# Tuning a nanobody against an iron-sulfur cluster assembly accessory protein

The target is an iron-sulfur cluster assembly accessory protein: MSIKVTDNAFKRVDELIKLESNPSLVLRVVVDGGGCSGFVYNYALVSSNDITKDDCIIEKDNIKVVIDEISQQLMVDCIIDFIEELGSSYFEIRNPLAKNKCGCGNSFSV

The starting nanobody, numbered sequentially along its chain: QLQLVESGGGLVQAGGSLRLSCTASGSTSLMGWFRQGPGKEREFVAVIKTESGSTKYVDSVKGRFTISRDNAKNTLYLQMNSLKSEDTAVYYCAANDESAPNEFDYWGKGTRVTVSS

Here is the predicted structure of the unmutated complex.
């Protein structure tokens, strides 16, 4: 499986699930239309009932990150990380196969 | 290499319908429609995985647009219903190359859709 989730990202997902007081939540990562390159990455906490047989599930310590079939095909070899900097914290997708990056890290050109 | 040819664009009144077609010269695994409106960047509209039939749409077109494919004819369709002025754009057919899986490498010339109010 070519998509990876870092320990920092799993830790942040665990924190978010605890803040919602709902242990059935999972993180869904989606490649959507939009942004400067035609695609953006979106993140949402969703019910584990949202998971389908075609989803990719990346799990550590019962914390799940799920990615739909289409998004999987647009995220080959991507690394999902959580970054903390002065004044900001955010999920980041590193996409080593993107040919034309726009530099924002949340999108890639096609 | 793979060639994509779109057709079906035109002028249509708001609330109307239009069907776009794209004929591919060979086999693909992932095909889709993108659009570029005036003064905007190109955006994803809809994509279909050829083998499974799984689809994905941008939120602004869900319930109004339907992507489909006739595998026997290597033809991709976009049925556009309940058209709005914001749907005005050049629509491009695109296909994914397995050698560059995170990007669409093959593009048609585009077909213009104008929605008048």

All structures and binding effects here are model predictions, and experiments might show something different.

## 1. Binder positions 102 and 104

It seems that aspartate in place of Asn102 and valine in place of Phe104, when placed in the starting design, are unfavorable to predicted binding. One adds a negative charge and the other removes an aromatic ring. Neither design can be placed reliably on the target, so contacts offer no explanation. The start remains the working design.

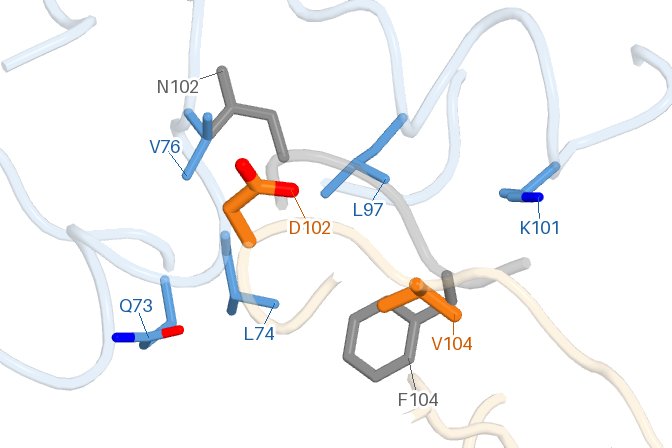
Asp102 and Val104 with target Gln73, Leu74, Val76 and Leu97, showing old side chains in gray, new ones in orange and target residues in blue. Here and below, any dashes link polar atoms that lie close in one sampled model; the text follows the consensus of the predictions, so the two can differ.

## 2. Binder positions 47 and 103

Carrying leucine in place of Val47 and isoleucine in place of Glu103, the binder is predicted to bind less well than the working design. Leucine adds a little bulk, while isoleucine trades charge for hydrocarbon. The binding geometry stays uncertain, and both mutations are dropped.

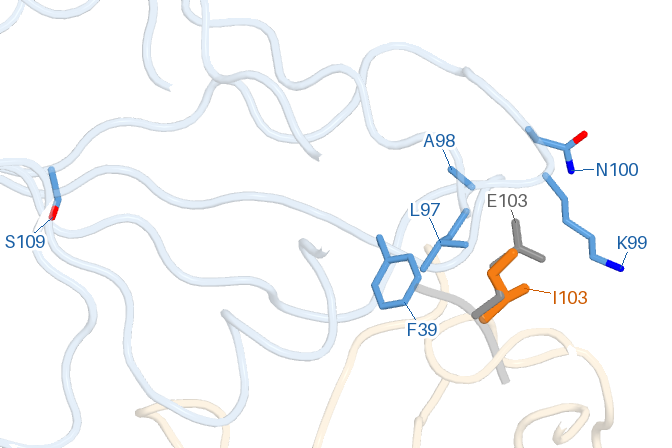
Isoleucine in place of Glu103, with target Phe39, Leu97, Ala98 and Lys99.

## 3. Binder positions 96 and 105

With leucine in place of Asn96 and tyrosine in place of Asp105, predicted binding stays about level. Two small polar side chains become larger and more hydrophobic, yet no dependable complex emerges. Neither is kept.

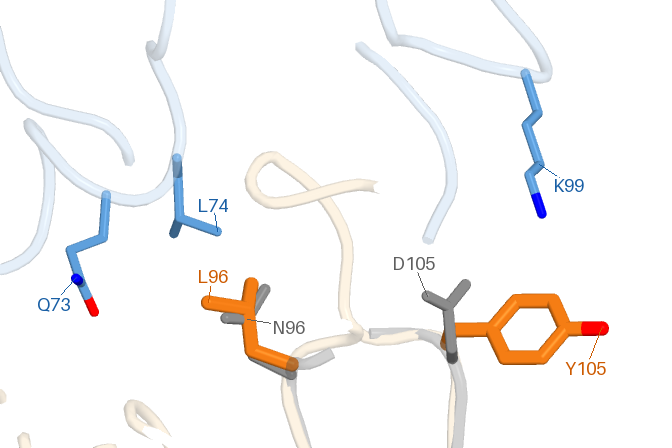
Leu96 and Tyr105 with target Gln73, Leu74 and Lys99.

## 4. Binder positions 54 and 104

For aspartate in place of Ser54 and tryptophan in place of Phe104, the computed verdict on binding is unfavorable. Without a trustworthy structure, the added charge and the bigger ring cannot be tied to any contact. The start is still the working design.

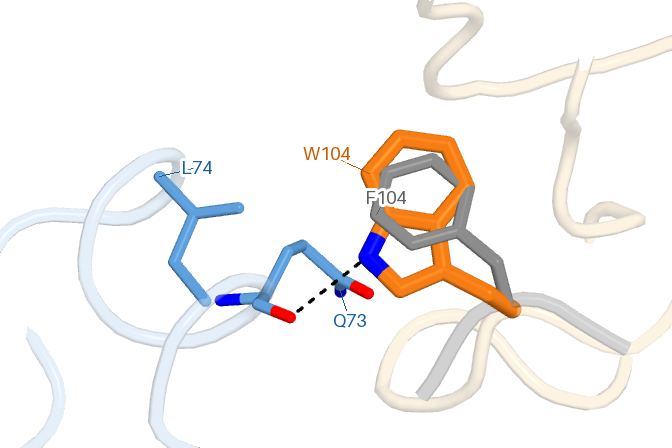
Tryptophan in place of Phe104, with target Gln73 and Leu74.

## 5. Binder positions 54 and 103

What alanine in place of Ser54 and valine in place of Glu103 do to predicted binding is strengthen it. The binder now settles into a definite position, with its Ala54 against target Glu69 and Ile70 on a helix, and its Val103 against target Leu97 in a loop.

Small nonpolar side chains plausibly suit these partly hydrophobic surfaces, though neither mutation can claim the gain alone. Both enter the working design.

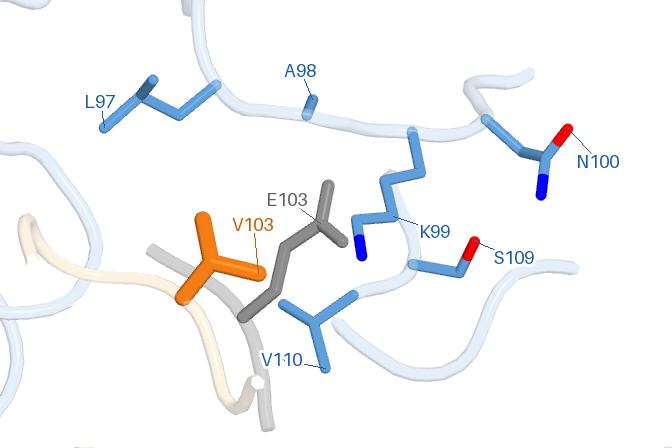
Valine in place of Glu103, with target Leu97, Ala98 and Lys99.

## 6. Binder positions 29 and 49

It seems that arginine in place of Ser29 and valine in place of Lys49 are favorable to modelled binding. The serine already hydrogen-bonds to target Gln73. The longer arginine does too, while also bonding to that residue's backbone and lying against it. The valine, like the lysine before it, only grazes target Ile70 and Gln73.

Elsewhere, binder Lys56 switches its salt bridge from target Asp68 to Asp32. The fuller hold on target Gln73 may explain the gain, but the mutations are untested separately. Both carry forward.

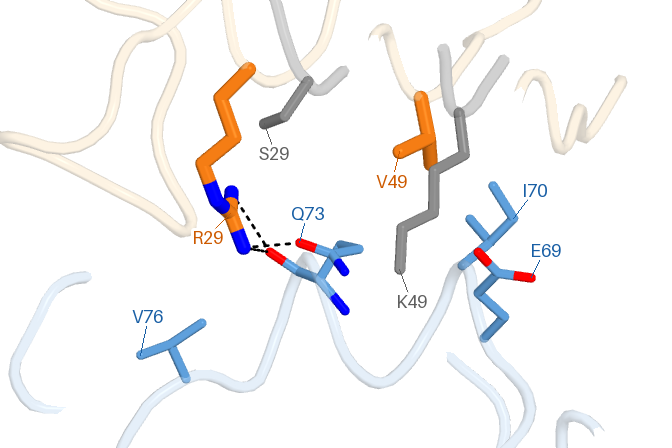
Arg29 and Val49 with target Glu69, Ile70, Gln73 and Val76.

## 7. Binder positions 29 and 49

Carrying leucine in place of Arg29 and tyrosine in place of Val49, the binder is severely impaired in predicted binding, and its placement becomes uncertain. Leucine's side chain cannot hydrogen-bond to target Gln73, and tyrosine may crowd the same helix. The working design stands.

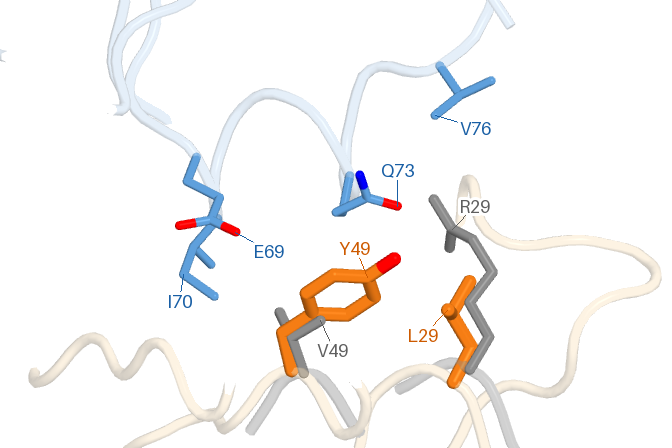
Leu29 and Tyr49 with target Glu69, Ile70, Gln73 and Val76.

## 8. Binder positions 102 and 103

With glutamate in place of both Asn102 and Val103, expected binding falls sharply. In the working design, the asparagine nestles among target Leu74, Met75, Val76 and Leu97, hydrogen-bonding to target Asn95 and the backbone of Met75 and Val76. The valine rests on target Ala98 and Lys99.

The variant has no reliable binding geometry, perhaps because burying charge in the asparagine's niche is costly. It is set aside.

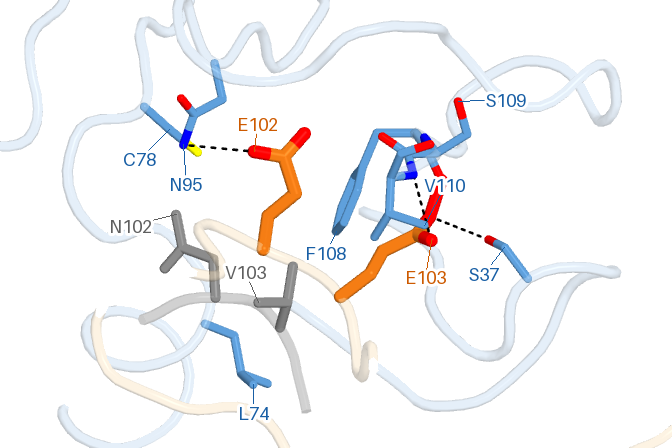
Glu102 and Glu103 with target Leu74, Asn95, Phe108 and Val110.

## 9. Binder positions 56 and 102

For phenylalanine in place of Lys56 and isoleucine in place of Asn102, the predicted verdict is strongly unfavorable. The lysine touches target Ile70 and forms a salt bridge with target Asp32. The new side chains can supply neither that bridge nor the asparagine's hydrogen bonds, which may be why no convincing complex forms. Neither is retained.

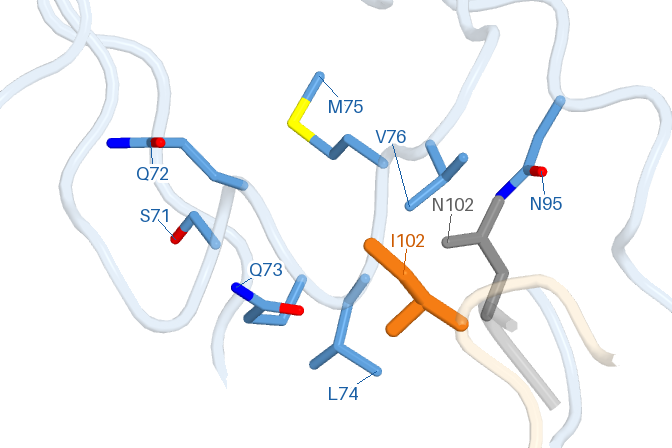
Isoleucine in place of Asn102, with target Leu74, Met75, Val76 and Asn95.

## 10. Binder position 105

What lysine in place of Asp105 does to computed binding is leave it much as it is. The aspartate forms a salt bridge with target Lys99, whereas the lysine finds no lasting partner. That bridge appears to contribute little, as is common where water competes for the charges. The working design keeps aspartate.

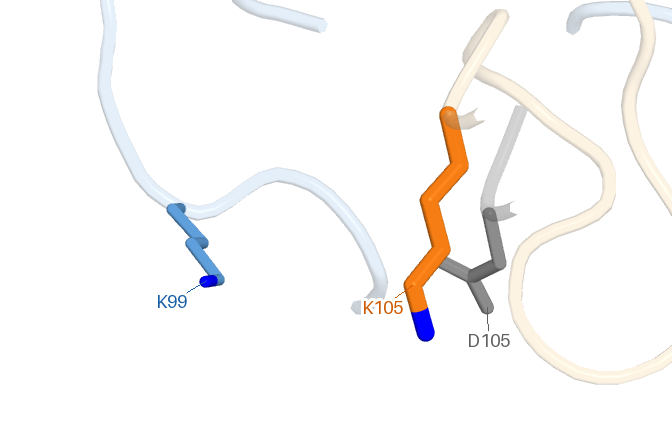
Lysine in place of Asp105, with target Lys99.

## 11. Binder position 102

It seems that glutamine in place of Asn102, when placed in the working design, is unfavorable to predicted binding. Glutamine merely brushes target Leu97 and Lys99, giving up the hydrogen bonds to target Met75, Val76 and Asn95. Binder Pro101 also loses contact with target Leu97.

Both side chains end in an amide, so glutamine's extra methylene probably spoils the fit. Asparagine stays.

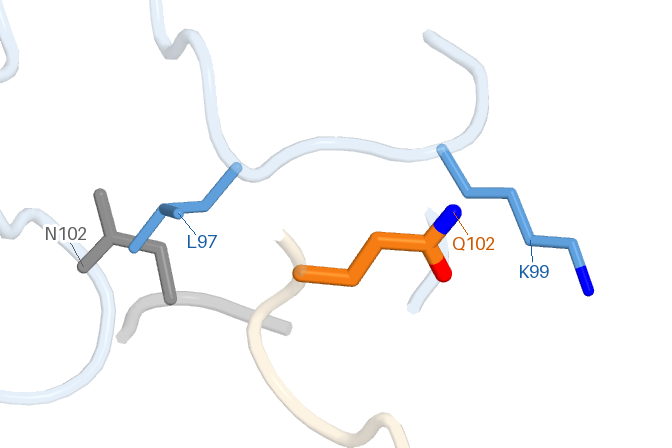
Glutamine in place of Asn102, with target Leu97 and Lys99.

## 12. Binder position 101

Carrying methionine in place of Pro101, the binder is predicted to bind far less well than the working design. The proline sits against target Val76 and Leu97, while the variant cannot be positioned with confidence. Methionine is also hydrophobic, which suggests that proline's compact ring or its restraint on the loop is what counts. Proline is retained.

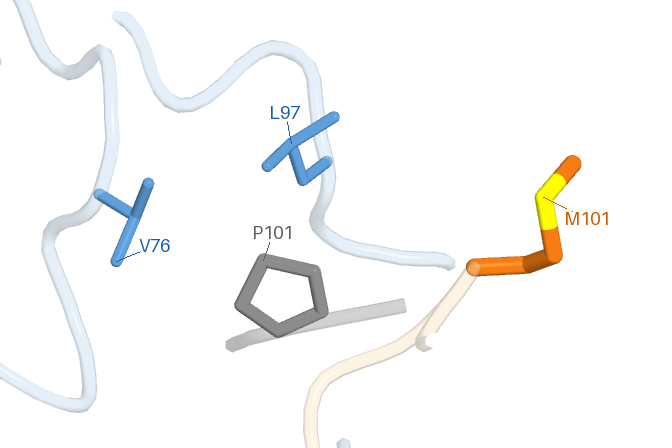
Methionine in place of Pro101, with target Val76 and Leu97.

## 13. Binder positions 102 and 104

With glycine in place of Asn102 and leucine in place of Phe104, modelled binding falls. Glycine lacks the asparagine's hydrogen bonds and only skims target Met1, Gln73, Leu74 and Val76. Leucine loses the phenylalanine's contact with target Val110, and binder Pro101 parts from target Leu97. Either smaller residue could loosen the interface, and neither is kept.

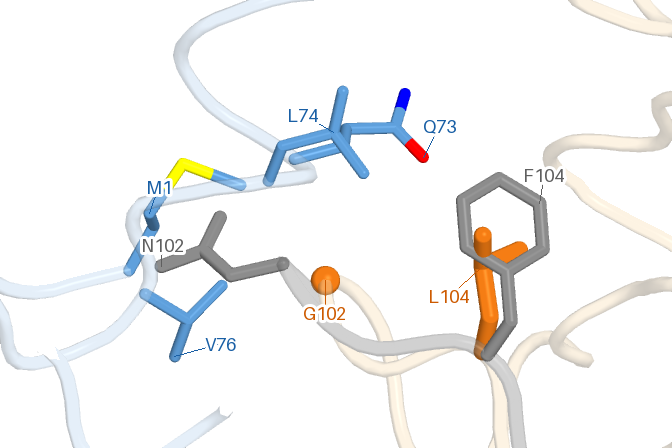
Gly102 and Leu104 with target Met1, Gln73, Leu74 and Val76.

## 14. Binder positions 52 and 104

For aspartate in place of Ser52 and histidine in place of Phe104, the computed verdict is heavily unfavorable, with no dependable placement. The serine hydrogen-bonds to target Glu69, which aspartate would probably repel. Histidine, being more polar than phenylalanine, may suit target Val110 less well. Both are dropped.

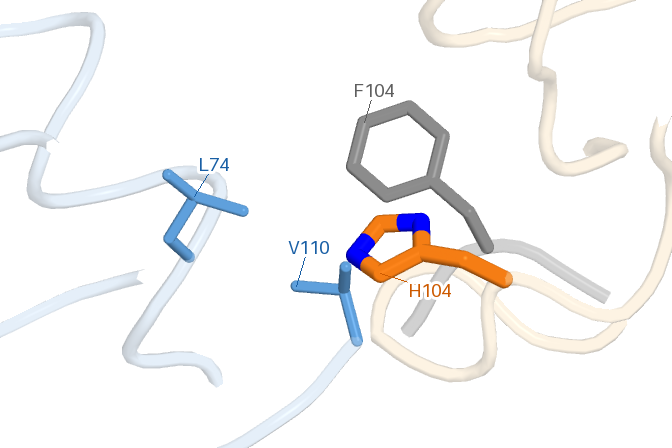
Histidine in place of Phe104, with target Leu74 and Val110.

## 15. Binder position 96

What aspartate in place of Asn96 does to predicted binding is strengthen it. Neither residue holds a steady contact with the target, so the effect is presumably indirect, perhaps through loop shape.

Binder Arg42 gains a backbone-to-backbone hydrogen bond with target Ser37, and binder Val49 closes onto target Gln73. Binder Asn102 leaves target Val76 and meets Ala98, while binder Pro101 loses target Leu97. These mixed changes give no clear cause. Asp96 joins the working design.

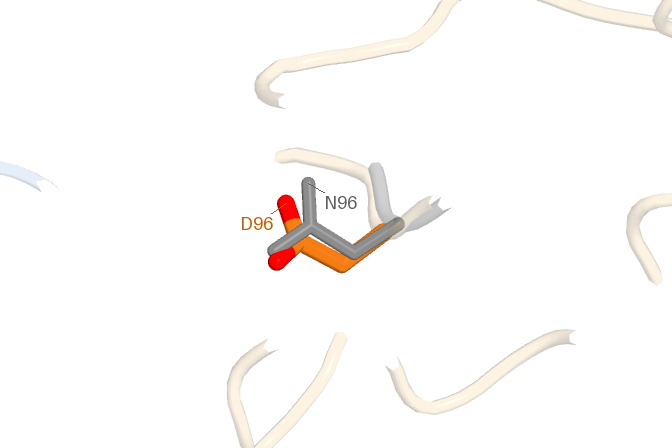
Aspartate in place of binder Asn96, with no target residue close enough to draw.

## 16. Binder position 103

It seems that glutamate in place of Val103 is largely inconsequential for predicted binding. The valine by now lies against target Leu74 and Phe108, whereas glutamate meets target Ala98 as the binder shifts. Binder Leu30 moves from target Gln73 to Phe39 and Leu74, binder Phe34 moves from target Phe39 to Ser37, and binder Arg29 loses a hydrogen bond to target Gln73.

Gains may offset losses, and valine stays. This tolerance hints that binder position 54 matters more in variant 5, and 102 in variant 8, although the surrounding sequences differ.

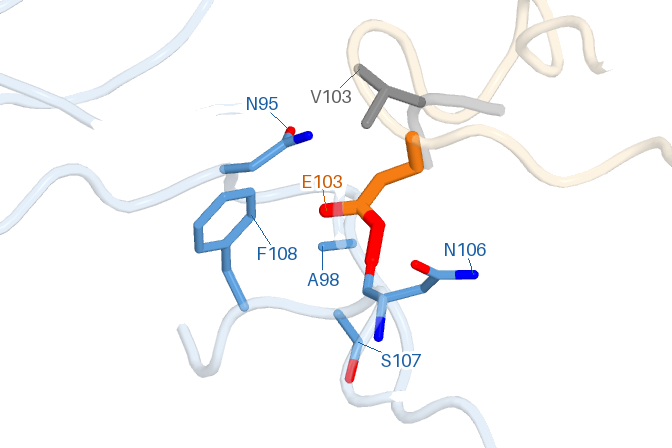
Glutamate in place of Val103, with target Asn95, Ala98 and Phe108.

## The best-ranked design

Variant 15 ranks highest, carrying Arg29, Val49, Ala54, Asp96 and Val103. Its predicted binding is far better than the start's, and its interface is modelled with moderate confidence.

Its sequence: QLQLVESGGGLVQAGGSLRLSCTASGSTRLMGWFRQGPGKEREFVAVIVTESGATKYVDSVKGRFTISRDNAKNTLYLQMNSLKSEDTAVYYCAADDESAPNVFDYWGKGTRVTVSS

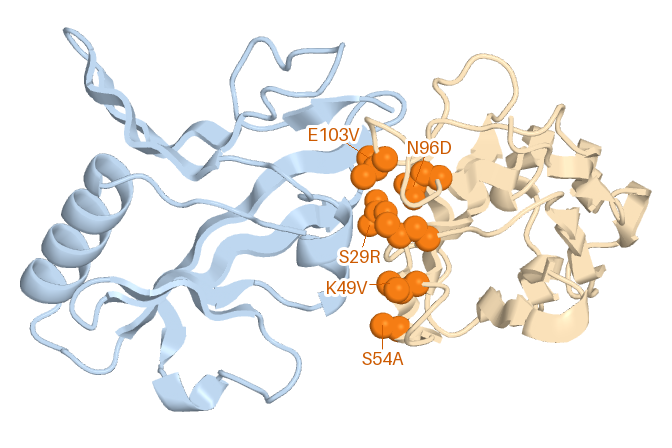
The final complex, with the target pale blue, the binder pale orange and side chains that differ from the start as orange spheres.

## What this target wants from a binder

Along the target helix bearing Glu69, Ile70 and Gln73, the predictions favor hydrogen-bond donors at binder positions 29 (arginine) and 52 (serine), with small nonpolar residues at 49 and 54. They also favor binder Lys56 opposite target Asp32, and binder Phe104 against target Phe39 and Val110. All these preferences come from paired mutations.

Single mutations give firmer support to the binder's Asp96, Pro101 and Asn102, although the asparagine's earlier hydrogen bonds are absent from the final model. Binder positions 103 and 105 appear more tolerant.

Untested binder residues complete the modelled interface. The aromatic Phe34, Phe44 and Trp107 cover the patch around target Phe39 and Val110, while binder Glu41 and Arg42 meet target Cys36 and Ser37.

The predictions argue against replacing binder Pro101 or lengthening Asn102. More tentatively, they disfavor acidic side chains near target Glu69, a bulky ring at binder position 49, and giving up the binder's Lys56 or Phe104.